The target is the cytotoxic translational repressor of a bacterial toxin-antitoxin stability system.

Target sequence: MQSSRRVLFTQEFKRNIKNLAKKYRSIRADLTPYITQLENGELPGDQIPGIEQHVYKVRVPNQSAGKGKRGGFRMIYYLKLKEEIILLSMYSKTIKTDISIEEITQIIKNNS

Starting nanobody, numbered sequentially along its chain: EVQLVESGGGLVQAGGSLRLSCVASGIDISDNTMAWYRQPPGNERDWVATINLFTIRYADSVKGRFTVSRDNAKNTLYLQMNSLEPEDTATYYCWDWDTRIWGQGTLVTVSS

Predicted starting complex, target first:
Amino acid sequence: MQSSRRVLFTQEFKRNIKNLAKKYRSIRADLTPYITQLENGELPGDQIPGIEQHVYKVRVPNQSAGKGKRGGFRMIYYLKLKEEIILLSMYSKTIKTDISIEEITQIIKNNS
Amino acid sequence: EVQLVESGGGLVQAGGSLRLSCVASGIDISDNTMAWYRQPPGNERDWVATINLFTIRYADSVKGRFTVSRDNAKNTLYLQMNSLEPEDTATYYCWDWDTRIWGQGTLVTVSS
């Protein structure tokens, strides 16, 4: 039976990508393997504790900045349904130390 | 007003080709997750293909025969259908996941 896992993008995530791409030209290439993993039914990264919803954080290398997973990007996604993934946020560790549960919850609310 | 309008359907012999178009008005679909679905006579609507910012995915039944593309300048999504089979007979719909809007459909009939 064929997989139909949907990976959907919030306006917040699209804005994050557009802004980061101004400085980090390789960001789409850096992300594509993780998007493909999600589409194939994989759940990369670690689940964020303390949130009722199934939300994950992925460490993504930033090739433009010469940063590995620790110092690269963070991609936040929500497993809303077995076959539905929603990308919530994307940031560079150089700019932002972490994303709060309150921020994640607000993005989910804005996209319900 | 926001709408999606499919065109390009018709009657074709098995082995033939058709190119479907889905023209959007009232919205910009360039960065949206878009999909093609089809509904065979008397059956449920089946997923055909999805295109998003990073990837294009196809149902196994059409892989290698159908190609999705889009032309951002024309705000149009395409489905190139080659090596058509009678089982491809259906009404074809485009779907904009971001706006949750369906097109009206275009009928494709593939005869032996």

All structures and effects on binding here are a model's predictions, presumably reasonable but not measured.

## Step 1: F54Y, R57Y, W97T

In the binder's CDR2, F54 lies against target F9, R28, L31, T32 and I35, while R57 forms a salt bridge with target E39 and a hydrogen bond with N40. In CDR3, W97 rests on target R6 and L8. Given F54Y, R57Y and W97T, the model expects greatly diminished binding. No reliable pose emerges, and no single substitution can be blamed. The starting sequence remains the working design.

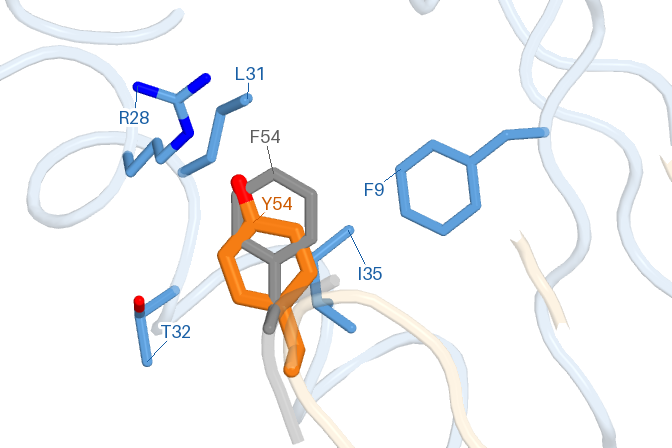
F54Y near target F9, L31 and I35, with the old side chain gray, the new one orange and target residues blue. In every panel, a dashed line is a polar contact in that particular model; the text counts only contacts that most of the models share.

## Step 2: W97N

This step changes only W97, whose ring covers target R6 and L8. In a word, the prediction for W97N is neutral. Asparagine only grazes those residues, suggesting that the ring contributes little here. The working design keeps W97.

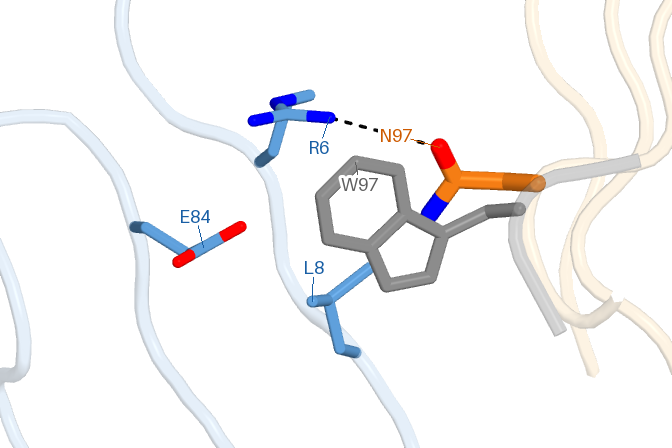
W97N near target R6, L8 and E84.

## Step 3: N32Y, F54P, W97F

N32, in CDR1, hydrogen-bonds to target K14, F54 covers the patch around target F9, and W97 meets target R6 and L8. Once N32Y, F54P and W97F are in place, the binder is predicted to bind more loosely. It docks differently: Y32 has no lasting contact, P54 brushes target R25, and F97 takes over target F9, R28, L31 and I35. That patch seems to attract a hydrophobic group even from another loop. The variant is set aside.

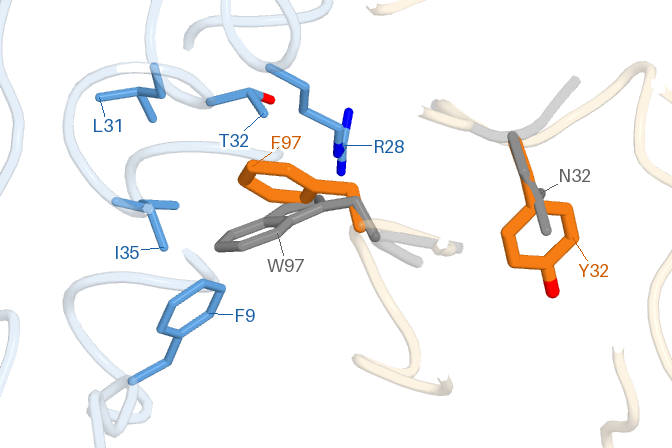
W97F and N32Y with target F9, R28, L31 and I35, the old binder overlaid on the new pose.

## Step 4: N32L, L53F, D98N

N32 and D98 hold target K14 by a hydrogen bond and a salt bridge, and L53 leans on target F9. If the binder is given N32L, L53F and D98N, it will likely bind much worse. The model cannot place it with confidence. Weakening the polar grip on the lysine could be responsible, as could crowding at position 53. None is kept.

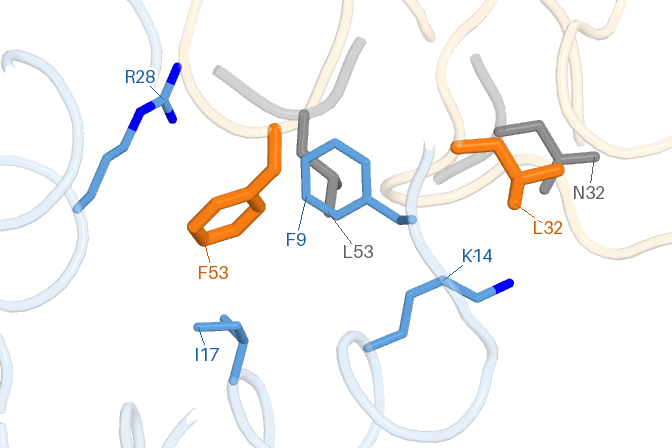
L53F and N32L near target F9, K14 and I17.

## Step 5: N52H

N52, in CDR2, sits against target F9 and hydrogen-bonds to E39. In the N52H variant, the binder's predicted hold is far weaker, with no dependable pose. A rigid ring probably fits poorly where the compact amide sits. N52 stays.

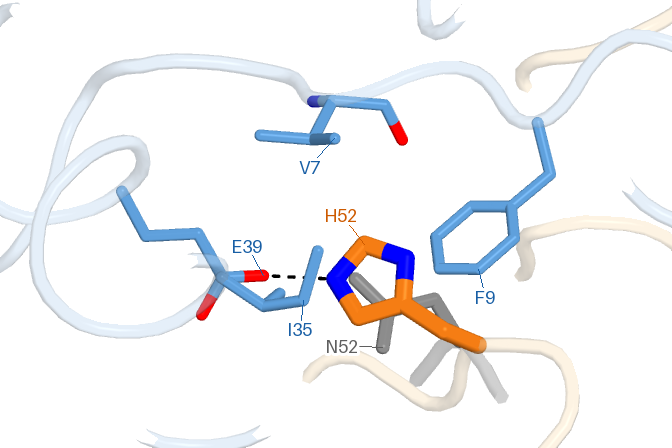
N52H near target F9, I35 and E39.

## Step 6: N52F, F54L, T55Y

N52 and F54 both touch target F9, and N52 and T55 both hydrogen-bond to target E39. Given N52F, F54L and T55Y, the model expects sharply diminished binding and finds no convincing complex. Another ring at 52 is a plausible cause, though the three effects cannot be separated. The working design is unchanged.

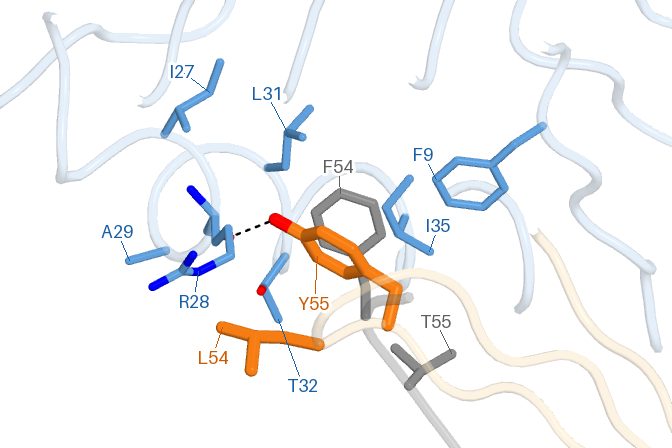
T55Y and F54L near target F9, L31, T32 and I35.

## Step 7: F54V

F54 spreads across target F9 and the helical residues R28, L31, T32 and I35. Summed up in a word, the forecast for F54V is better. Valine keeps these contacts except R28. Binder D31 gains a salt bridge with target K18 and L53 reaches target K14, while T55 stops packing against target E39 but keeps its hydrogen bond. The smaller hydrophobic group may let the loops settle closer. F54V enters the working design.

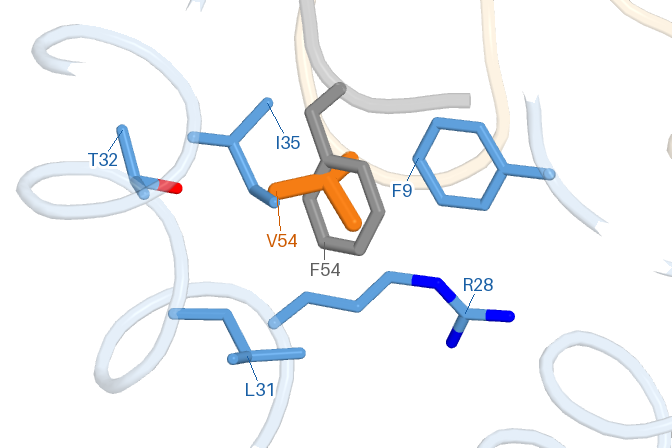
F54V among target F9, R28, L31, T32 and I35.

## Step 8: T33P

T33, at the end of CDR1, only skims target F9. Once T33P is made, the binder is expected to bind far more loosely, and no trustworthy pose appears. So faint a contact does not explain this; proline may distort the binder's own backbone. It is dropped.

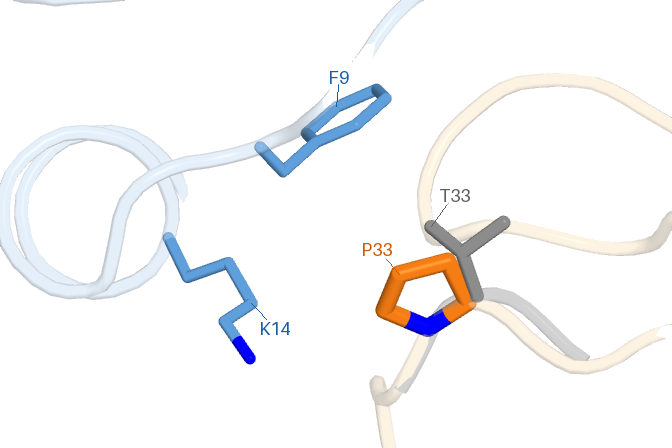
T33P near target F9 and K14.

## Step 9: L53I, T55H, W95E

L53 touches target F9 and K14 and makes a backbone hydrogen bond with R28. T55 meets target I35 and hydrogen-bonds to E39, while W95, in CDR3, has no consistent partner. If the binder is given L53I, T55H and W95E, it will likely bind much better.

I53 keeps leucine's contacts and adds target I17. H55 rests on target T32 and retains the bond to E39, although N52 loses its own. E95 forms a salt bridge with target R6. Fuller packing and a new charge pair could both help, so the credit is shared. All three join the working design.

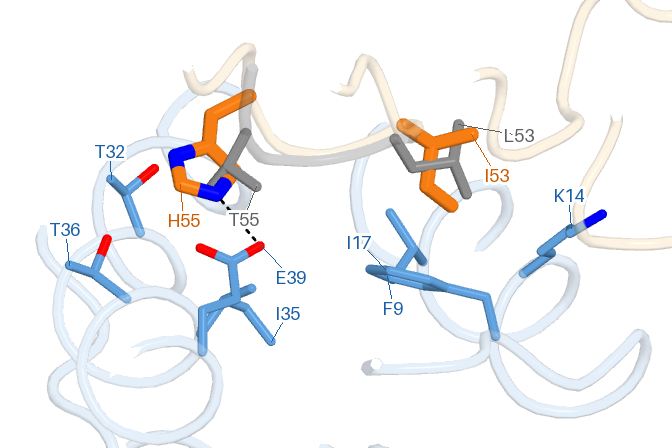
L53I and T55H near target F9, I17, T32 and E39.

## Step 10: N52R, I53V, D98E

N52 touches target F9, I53 fits among target F9, K14 and I17, and D98 pairs with target K14. In the N52R, I53V, D98E variant, the modelled hold is much weaker. R52 gains a salt bridge with target E39 and a hydrogen bond to the V7 backbone, and E98 still pairs with K14. However, V53 loses target K14 and I17, V54 loses target L31, and H55 loses its bond to E39. The new polar contacts apparently cannot offset these losses, and the variant is discarded.

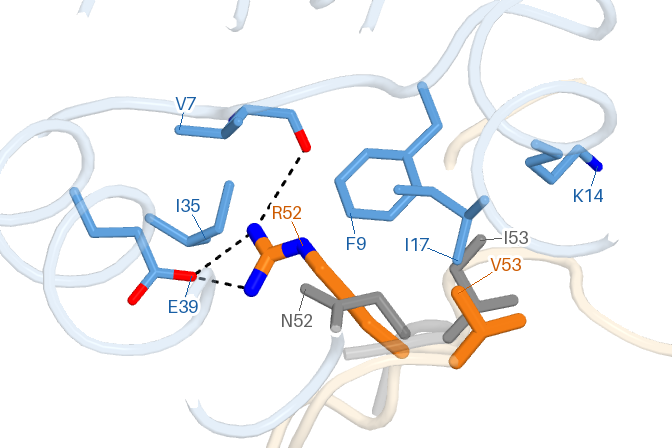
I53V and N52R near target V7, F9, I17 and E39.

## Step 11: I53F, H55P, W97P

I53 nestles against target F9, K14 and I17, H55 engages target T32 and E39, and W97 covers target R6 and L8. Given I53F, H55P and W97P, the model expects heavily diminished binding and offers no credible pose. Prolines may bend both loops, and phenylalanine may be too large for position 53. None is retained.

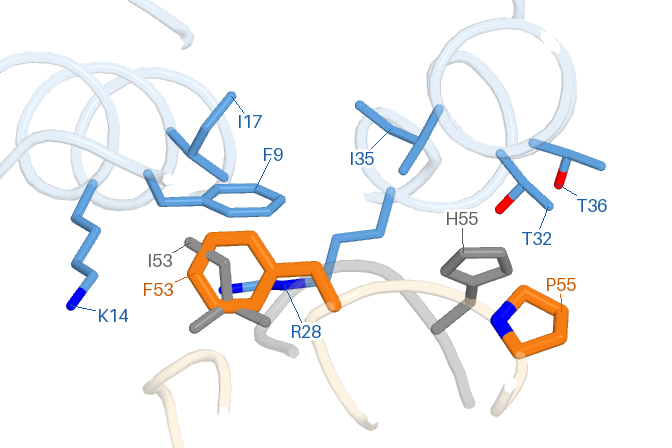
I53F and H55P near target F9, I17 and T32.

## Step 12: N32Q, N52G, E95G

N32 hydrogen-bonds to target K14, N52 adjoins target F9, and E95 pairs with target R6. In brief, the prediction for N32Q, N52G and E95G is much worse. The pose is too uncertain to read, but the glycines remove side chains that made contacts and may loosen the loops. The working design stands.

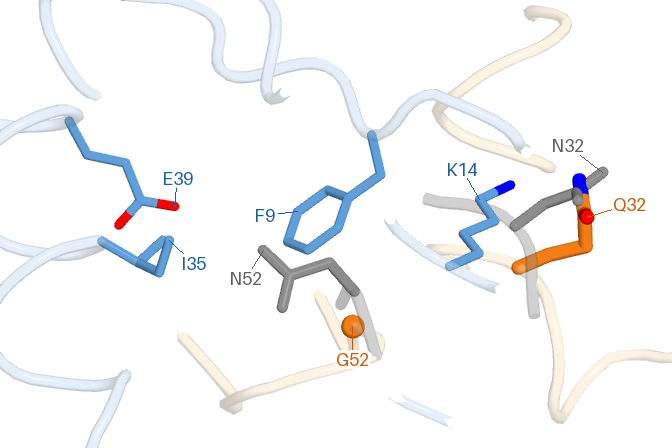
N52G and N32Q near target F9, K14 and E39.

## Step 13: N52M, A59S, E95Y

N52 contacts target F9, A59 in CDR2 grazes target Q2, and E95 bridges to target R6. Once N52M, A59S and E95Y are introduced, predicted binding is far looser. M52 lies against target F9 and E39, but S59 and Y95 find no stable partner. Binder D31, R57 and W97 also lose contacts with target K14, N40 and L8, respectively. The missing R6 salt bridge is one likely contributor. The variant is left behind.

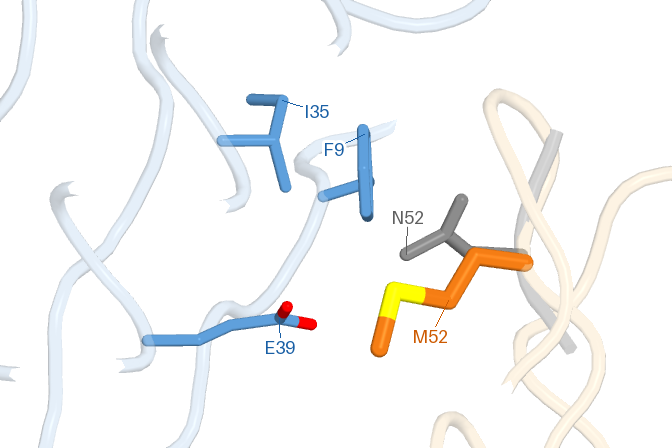
N52M near target F9, I35 and E39.

## Step 14: N32D, R57T, E95G

N32 bonds to target K14, R57 reaches target E39 and N40, and E95 pairs with target R6. If the binder is given N32D, R57T and E95G, it will likely bind far worse. D32 gains a salt bridge with K14, but T57 hardly reaches E39, G95 has no steady contact, and W97 leaves target L8. The added charge pair seems not to repay what is lost. Nothing is carried forward.

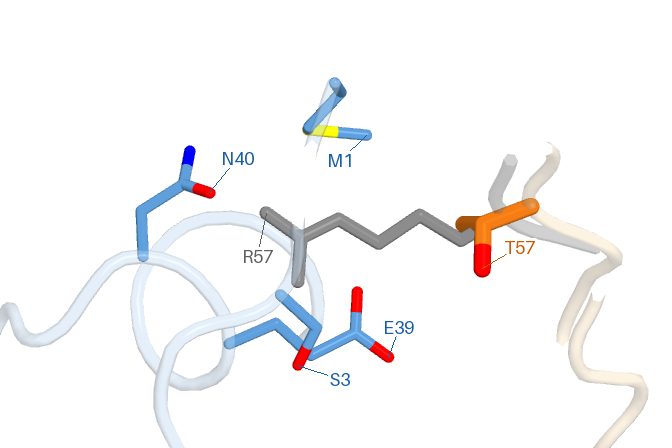
R57T near target E39 and N40.

## Step 15: N52K, R57K, Y58E

N52 touches target F9, R57 engages target E39 and N40, and Y58 now has no regular contact. In the N52K, R57K, Y58E variant, the computed hold is much weaker. K52 meets target V7 and F9 and pairs with E39, K57 only brushes E39 and N40, and E58 stays unengaged. Binder D31 and I53 lose contacts with target K14, and V54 leaves target L31. As in step 10, a long cation at 52 may displace its neighbors. The working design does not change.

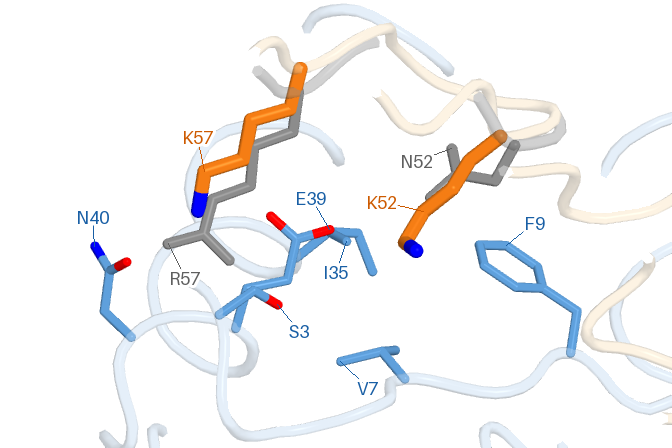
R57K and N52K near target V7, F9, E39 and N40.

## Step 16: D31L

Binder D31, in CDR1, makes a backbone hydrogen bond with target K14 and a salt bridge with K18. Given D31L, the model expects diminished binding. Leucine makes only glancing contact with K14 and cannot pair with K18, which suggests that these lysines favor an acidic partner. D31 stays.

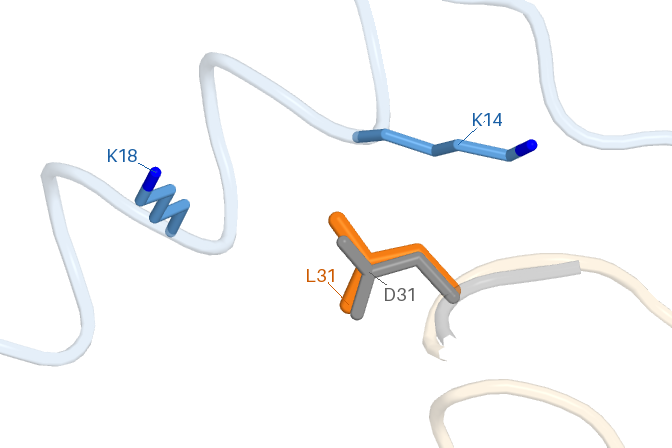
D31L near target K14 and K18.

## Step 17: T33V, R57K, A59L

T33 and A59 lightly touch target F9 and Q2, respectively, and R57 lies along target E39 while bonding to N40. In a word, the outlook for T33V, R57K and A59L is better. V33 now packs against F9, L59 against Q2, and K57 preserves arginine's contacts. N52 regains its bond to target E39 and W97 adds target R5, while N32 loses target K14 and V54 loses target I35.

Firming up marginal contacts may explain the gain, though no substitution is isolated. R57K also appears in step 15, so its company evidently matters. All three enter the working design.

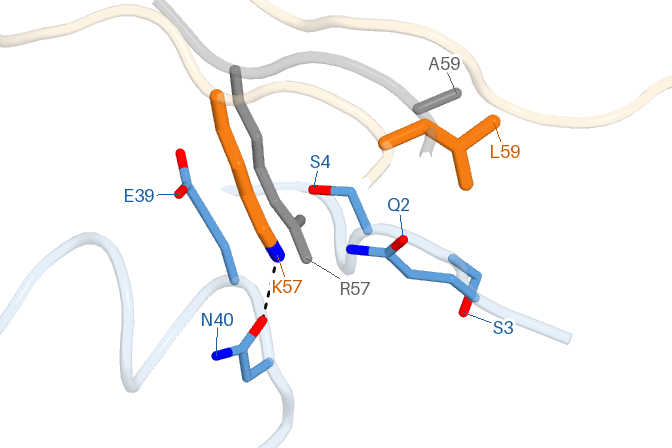
R57K and A59L near target Q2, E39 and N40.

## Step 18: I53G, K57R, W97F

I53 contacts target F9, K14 and I17, K57 meets target E39 and N40, and W97 spans target R5, R6 and L8. Once I53G, K57R and W97F are made, the binder is predicted to bind much more loosely, without a well-defined pose. Earlier designs accommodate R57 and a smaller residue at 97, so the gap left at 53 is the likeliest cause. The variant is not kept.

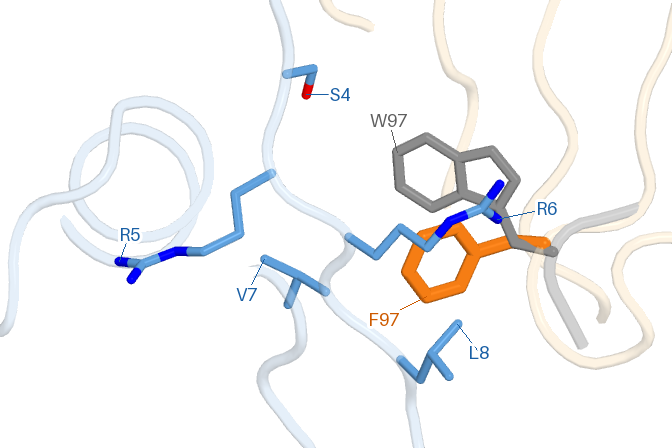
W97F near target R5, R6 and L8, the variant overlaid on the earlier design's pose.

## The resulting design

The best design overall comes from step 17 and carries T33V, L53I, F54V, T55H, R57K, A59L and W95E. It is predicted to bind far better than the start, with a confidently modelled interface.

Final sequence: EVQLVESGGGLVQAGGSLRLSCVASGIDISDNVMAWYRQPPGNERDWVATINIVHIKYLDSVKGRFTVSRDNAKNTLYLQMNSLEPEDTATYYCEDWDTRIWGQGTLVTVSS

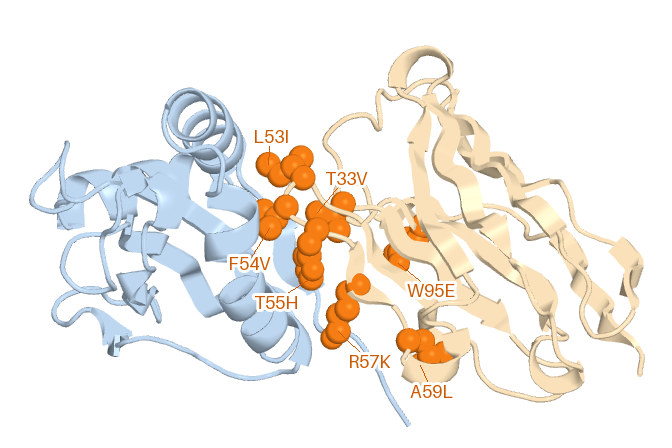
The whole final complex, with the target pale blue, the binder pale orange and side chains that differ from the start as orange spheres.

## What this target wants

The predictions favor compact hydrophobic side chains around target F9: valine at binder 33, isoleucine at 53, which also reaches target I17, and valine at 54, beside target R28 and L31. Only the choice at 54 is supported by a lone substitution. Asparagine is preferred at 52, where every replacement tried belongs to a much poorer variant.

Around this core, the model favors acids facing the target's basic residues: D31 for K18, D98 for K14 and E95 for R6. Target E39 and N40 suit hydrogen-bond donors, supplied by binder N52, H55 and K57. Binder W47, L59 and D60 hold the target's N-terminal loop at Q2, while the ring at 97 looks less essential.

The predictions argue against proline at 33, a ring at 52 and leucine in place of the acid at 31. Less directly, they discourage enlarging or shrinking I53, removing the charge at 95, and gaining a salt bridge at the expense of the core's packing.